# Reading a minibinder's interface with a DUF4269 protein

The starting design is a 63-residue minibinder that lays two helices and a short strand against its target, a DUF4269 domain-containing protein from Kiloniella.

Target sequence: MPRDYLQVIAQLDLTSVLQGYQYTIIGTPPLEIDIDSSDLDIACQADDPAVLSRHLRHCYGHYPDYLEKEYHFSSLSARIVTFEMQEWPVEFFIQNQPLSQQNGVRHFAIEKRLLDLCGPSFKQSVIALKNRGIKTEPAFAELLGIKGDPYINLLKLENCSDSQLRGLYFSRENPGHM

Starting design: QLSLAEQFELRKKRMAPALSKVKVTNIAGAEASGRKMTKKEEDRDFLVYHRVYMGQKELEGLQ

A model of the two together, with the target as the first chain:
Amino acid sequence: MPRDYLQVIAQLDLTSVLQGYQYTIIGTPPLEIDIDSSDLDIACQADDPAVLSRHLRHCYGHYPDYLEKEYHFSSLSARIVTFEMQEWPVEFFIQNQPLSQQNGVRHFAIEKRLLDLCGPSFKQSVIALKNRGIKTEPAFAELLGIKGDPYINLLKLENCSDSQLRGLYFSRENPGHM
Amino acid sequence: QLSLAEQFELRKKRMAPALSKVKVTNIAGAEASGRKMTKKEEDRDFLVYHRVYMGQKELEGLQ
Repeated sequence: MPRDYLQVIAQLDLTSVLQGYQYTIIGTPPLEIDIDSSDLDIACQADDPAVLSRHLRHCYGHYPDYLEKEYHFSSLSARIVTFEMQEWPVEFFIQNQPLSQQNGVRHFAIEKRLLDLCGPSFKQSVIALKNRGIKTEPAFAELLGIKGDPYINLLKLENCSDSQLRGLYFSRENPGHM
Repeated sequence: QLSLAEQFELRKKRMAPALSKVKVTNIAGAEASGRKMTKKEEDRDFLVYHRVYMGQKELEGLQ
């Protein structure tokens, strides 16, 4: 049976639950490169992540596998809320920074752009690598010939033109076709 | 030449000293106390570091 993450989004009722917060749905399902183990990922901005995560606990704390964690990195922090809804793992990732500056949102944006520019063969190749256990950003980097740390170096593509991005893929696969 | 999976594991290993400085607090929900972390749980902590960390120059220094 195909998984339908849109039904999970409807049940989450994010417009109501996240009223007053900026959020965006990211990750592999909206990109159509999800695999059976993939989760739903909601990136959130909150001035106080603890206030939002407590609110999410009141709303979702009864769902299976509910877990709420806080990560502290010197002066930085994040709150993560995870649980299962309709057999989907759901993750809220909460930071006190604008969404456009969050690395998860930046990765989503460049990945969406690459999928749009490089077409269905590229998309199928990403899915094939992920089904072999390769994480998303490393899979993109492999197909584009990007060396070094894929999480860092994929973001450097934000400044490339559409022509440059298409060139990374098509010059490696098959010159003169597409 | 390292496979993609081996490259990922090496990056995790090189970042382990920075990850050991991260304070992780379980706020709510069940967690098996004292058990060894699964690979999926370890990958989450590594990926959280990439999601939160803003200083690209410091990440490059960990490579």

The binder's strand pairs with the target's backbone at E68, E70 and H72. Helix 1 rests against target I134, K135 and D149 to Y151, while helix 2 reaches across target Y71, F73, F93 and Y151.

All structures and binding effects here are computed rather than measured, and could be mistaken. Each variant is built on, and compared with, the best design so far, called the incumbent.

## Helix 2 and the strand

Problem: What happens when binder helix 2 changes from M to I at position 54?

Solution: Predicted affinity is higher, and the variant becomes the incumbent. Binder M54 has no lasting contact, whereas I54 sits against target I152. This hydrophobic pairing plausibly outweighs the salt bridges that binder R51 loses with target D41 and E91.

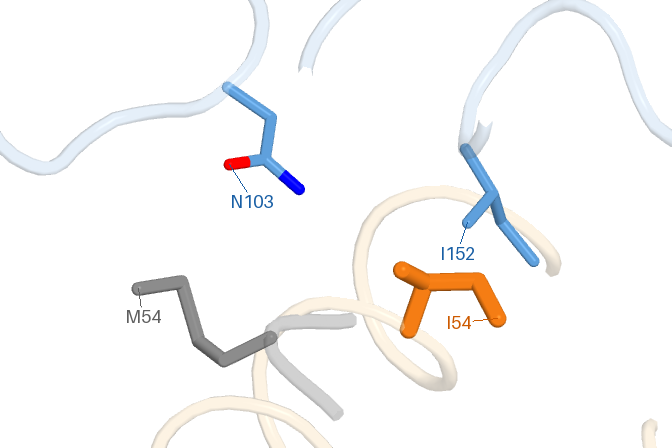
M to I at binder position 54 near target N103 and I152, with the old side chain gray, the new one orange and target residues blue. Only one of the repeated predictions is pictured each time, with dashes for its possible hydrogen bonds; the text counts only contacts that most of the models share.

Problem: How does the binder fare with I to R at strand position 27 and E to W at position 58 in helix 2?

Solution: The modelled interaction gets much weaker, so the incumbent stays. Binder I27 makes a backbone hydrogen bond with target E68 and nestles among E68, K69, E70 and R79. R27 leaves these for target G61, Y63 and Y66, and the pose shifts. Binder W58 also forfeits the salt bridge from E58 to target R106. Either substitution could be responsible.

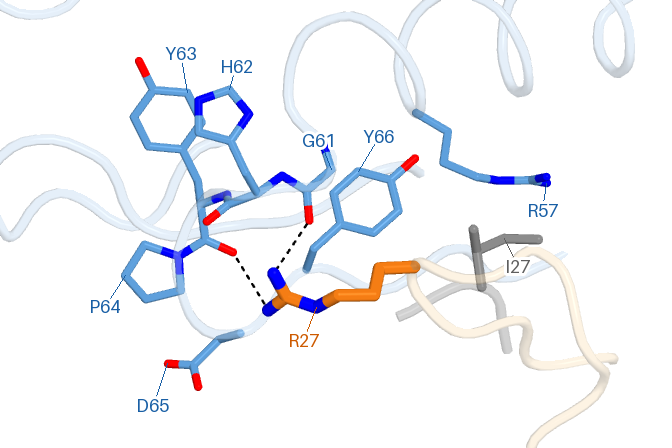
I to R at binder position 27, with target G61, Y63 and Y66.

Problem: What is the effect of H to K at position 50 in helix 2?

Solution: The predicted effect is positive, and K50 is carried forward. Both residues lie against target Y151, but lysine turns a hydrogen bond with target D149 into a salt bridge. Its reliable positive charge probably suits this acidic partner. Binder R51 also regains its salt bridges.

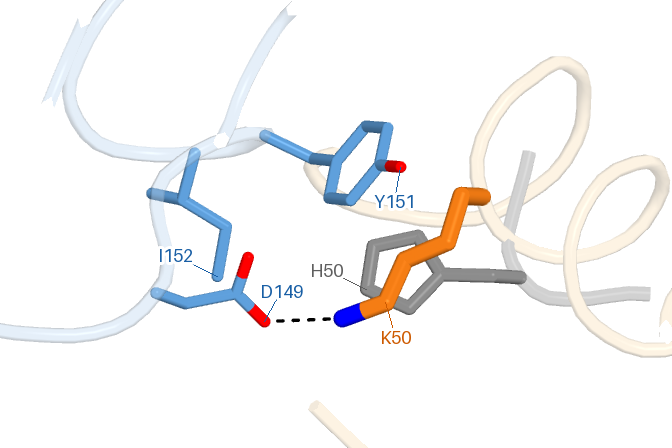
H to K at binder position 50, with target D149, Y151 and I152.

Problem: What follows from G to A at position 55 in helix 2?

Solution: Predicted affinity is lower, and glycine stays. Binder G55 has no persistent contact, and A55 only grazes target L76, Q97 and N103. Binder K50 loses a backbone hydrogen bond to target N103, and R51 loses both salt bridges. Alanine usually favors helices, but here its methyl group may nudge the helix out of place.

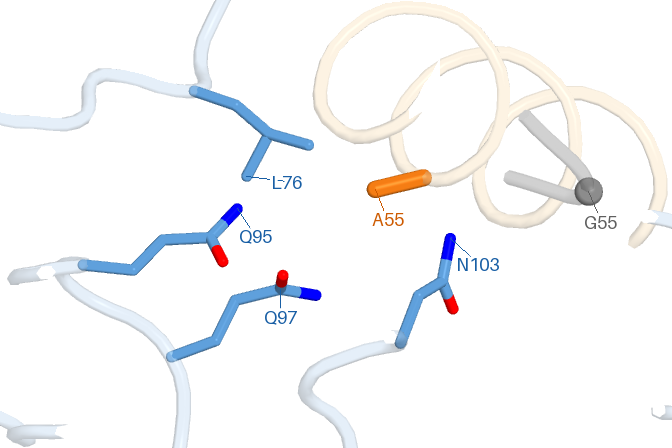
G to A at binder position 55, with target L76, Q97 and N103.

Problem: How does I to Y at strand position 27 compare?

Solution: It is inferior by the score and is dropped. Binder Y27 keeps the backbone bond with target E68 and adds hydrogen bonds to E70 and R79, but no longer rests against K69. Isoleucine's fit among the carbon stems of these charged side chains may be worth more than extra polar bonds.

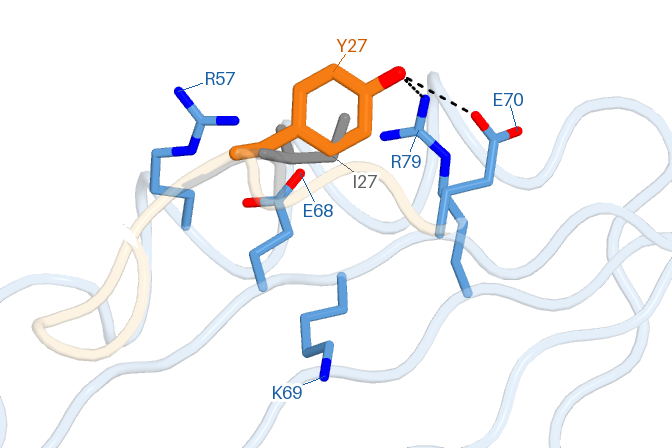
I to Y at binder position 27, with target E68, K69, E70 and R79.

## Both helices and the strand

Problem: What comes of M to Q at position 15 in helix 1, together with I to L at position 54 in helix 2?

Solution: The modelled interaction gets stronger, and both substitutions join the incumbent. Binder Q15 hydrogen-bonds to target D149, where methionine had no regular partner. Binder L54 gives up a backbone bond to target N103 but touches both Y151 and I152, where I54 reached only I152. Either gain could account for the result.

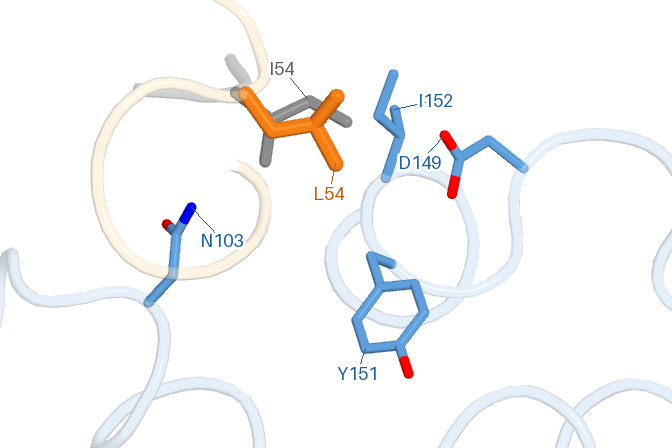
I to L at binder position 54, with target N103, Y151 and I152.

Problem: What do A to Y at position 5 in helix 1 and R to Q at position 51 in helix 2 do together?

Solution: Predicted affinity is far lower, and neither is kept. Binder position 5 merely brushes the target near I134 with either side chain. Binder Q51 still meets target F93 but lacks arginine's salt bridge with D41 and its contacts with N103 and G104. Losing that long, charged side chain is the likelier cause, though it is not tested alone.

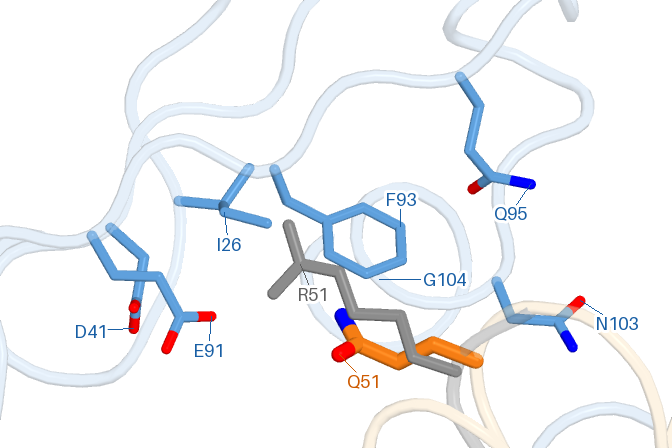
R to Q at binder position 51, with target D41, F93, N103 and G104.

Problem: How does the design respond to I to V at strand position 27 plus L to Y at position 54 in helix 2?

Solution: The predicted effect is negative, leaving the incumbent in place. The shorter binder V27 keeps its backbone pairing but loses touch with target E70. The bulkier binder Y54 meets target I152 but no longer Y151. Each substitution gives up some packing, and their effects cannot be separated.

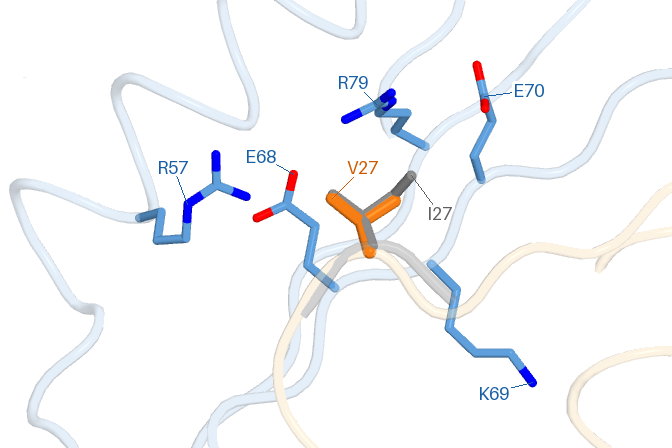
I to V at binder position 27, with target E68, K69, E70 and R79.

Problem: What results from K to E at strand position 23 and Y to Q at position 49 in helix 2?

Solution: The variant is superior by the score and takes over as incumbent. Binder position 23 keeps its backbone bond with target H72 despite the charge reversal. Binder Q49 settles against target Y71, whereas Y49 had no stable contact in the previous incumbent. Elsewhere, binder V22 gains target F73, and binder D43 recovers a salt bridge with target K135. Neither substitution can claim the credit alone.

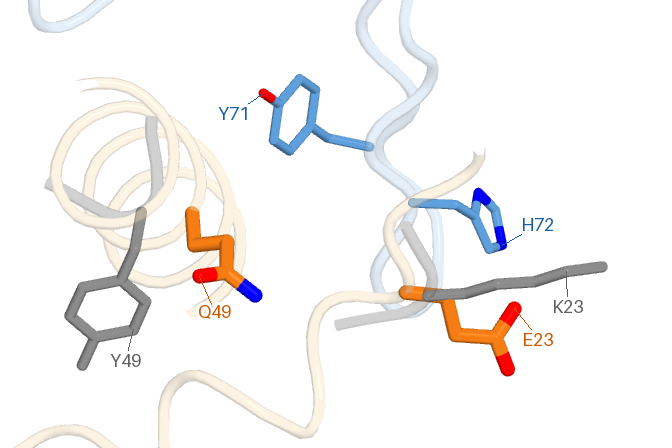
K to E at binder position 23 and Y to Q at position 49, with target Y71 and H72.

Problem: What does Q to E at position 15 in helix 1 do?

Solution: Predicted affinity is about the same, so Q15 remains. The hydrogen bond to target D149 gives way to two negative charges close together. That would normally be unfavorable, and the contacts do not explain the tolerance. The result suggests the bond from binder Q15 contributes little.

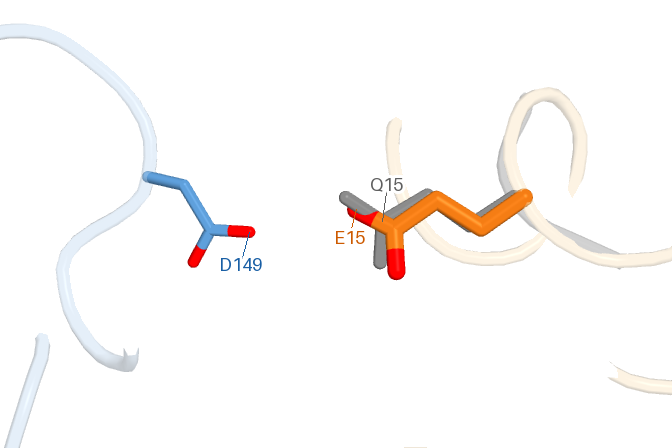
Q to E at binder position 15, with target D149.

## Around the target's Y71 to L76 stretch

Problem: What is the outcome of L to I at position 59 in helix 2?

Solution: The modelled interaction is essentially unchanged, and the incumbent keeps L59. Both side chains lean on target L76, so this spot appears to accept either hydrophobic shape.

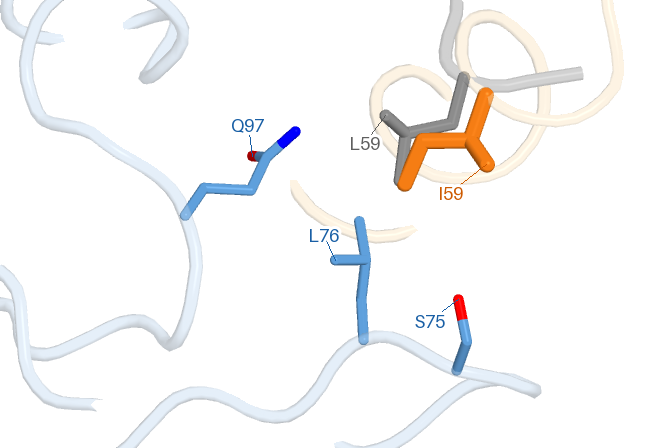
L to I at binder position 59, with target S75, L76 and Q97.

Problem: How does V to Y at position 22, in the loop before the strand, turn out?

Solution: The predicted effect is strongly negative, and valine is retained. Binder V22 touches both target Y71 and F73, while Y22 reaches only F73. A compact side chain probably fits against the two rings in a way that a third ring cannot.

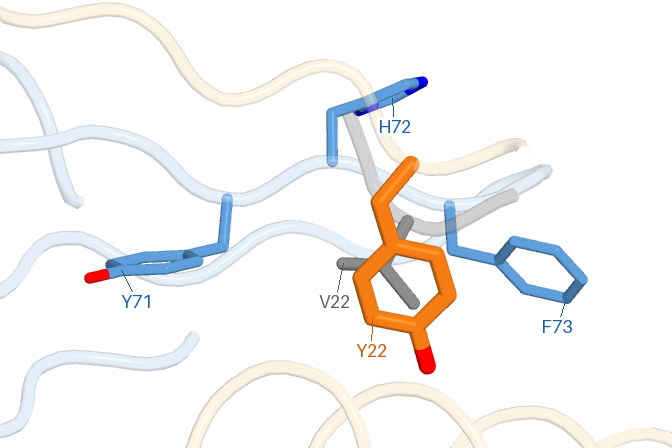
V to Y at binder position 22, with target Y71, H72 and F73.

Problem: What happens with Y to D at position 53 in helix 2?

Solution: The variant is far inferior by the score and is set aside. Binder Y53 lies against target F73, which D53 scarcely reaches. Replacing a broad aromatic surface with a short, charged group likely leaves that hydrophobic ring poorly covered.

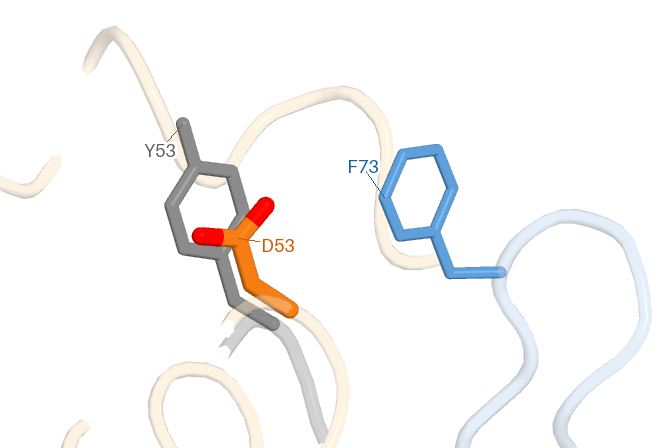
Y to D at binder position 53, with target F73.

Problem: How does Q to W at position 49 in helix 2 fare?

Solution: Predicted affinity is lower, so Q49 stays. Binder Q49 rests against target Y71, but W49 finds no consistent partner. Together with tyrosine's on-and-off contacts at this position, this suggests that large rings settle poorly here.

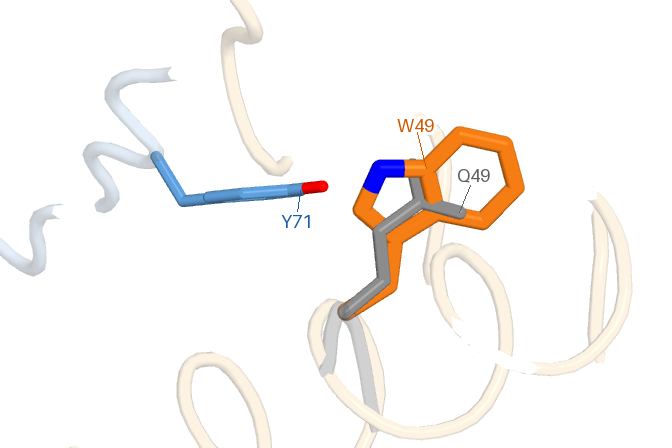
Q to W at binder position 49, with target Y71.

## Helix 1 and the target's D149 loop

Problem: What is the effect of R to K at position 11 in helix 1?

Solution: The modelled interaction gets weaker, and arginine is kept. Binder R11 hydrogen-bonds to the backbone of target G148 and lies against D149, while K11 holds neither contact. Since both are positive, arginine's reach and flat hydrogen-bonding tip probably matter more than charge alone.

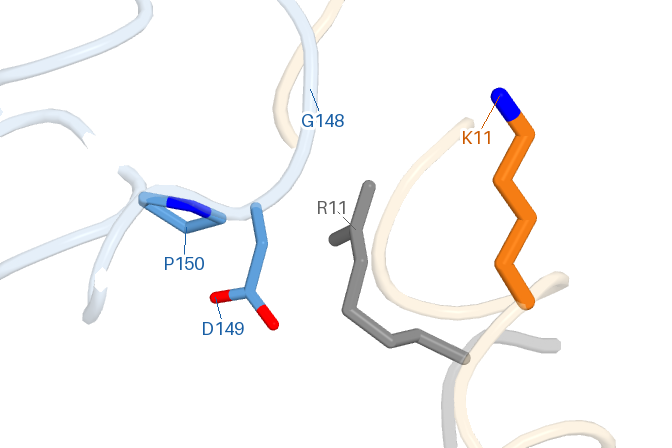
R to K at binder position 11, with target G148, D149 and P150.

## The whole interface

The best design is the last incumbent, which carries M to Q at position 15, K to E at 23, Y to Q at 49, H to K at 50 and M to L at 54. It is far superior to the start by the score, and its interface is predicted with confidence.

Final design: QLSLAEQFELRKKRQAPALSKVEVTNIAGAEASGRKMTKKEEDRDFLVQKRVYLGQKELEGLQ

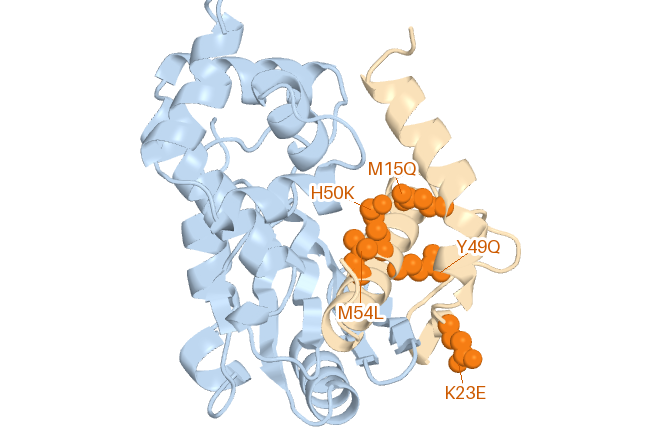
The final complex, with the target pale blue, the binder pale orange and side chains that differ from the start as orange spheres.

The predictions favor a binder strand, spanning positions 23 to 28, whose backbone pairs with target E68, E70 and H72, with isoleucine at 27. Around target Y71 and F73, they favor compact binder V22, aromatic Y53 and slender Q49. Target Y151 and I152 suit a branched aliphatic side chain at binder 54, and target L76 accepts leucine or isoleucine at 59.

Near target G148 and D149, the preferred binder residues are arginine at 11 and lysine at 50. Binder R51 and E58 also look worth keeping, though each is replaced only alongside another substitution, and R51's salt bridges come and go.

The predictions argue against large rings at binder positions 22, 27 and 49, a short acidic side chain at 53, and even an added methyl group at G55.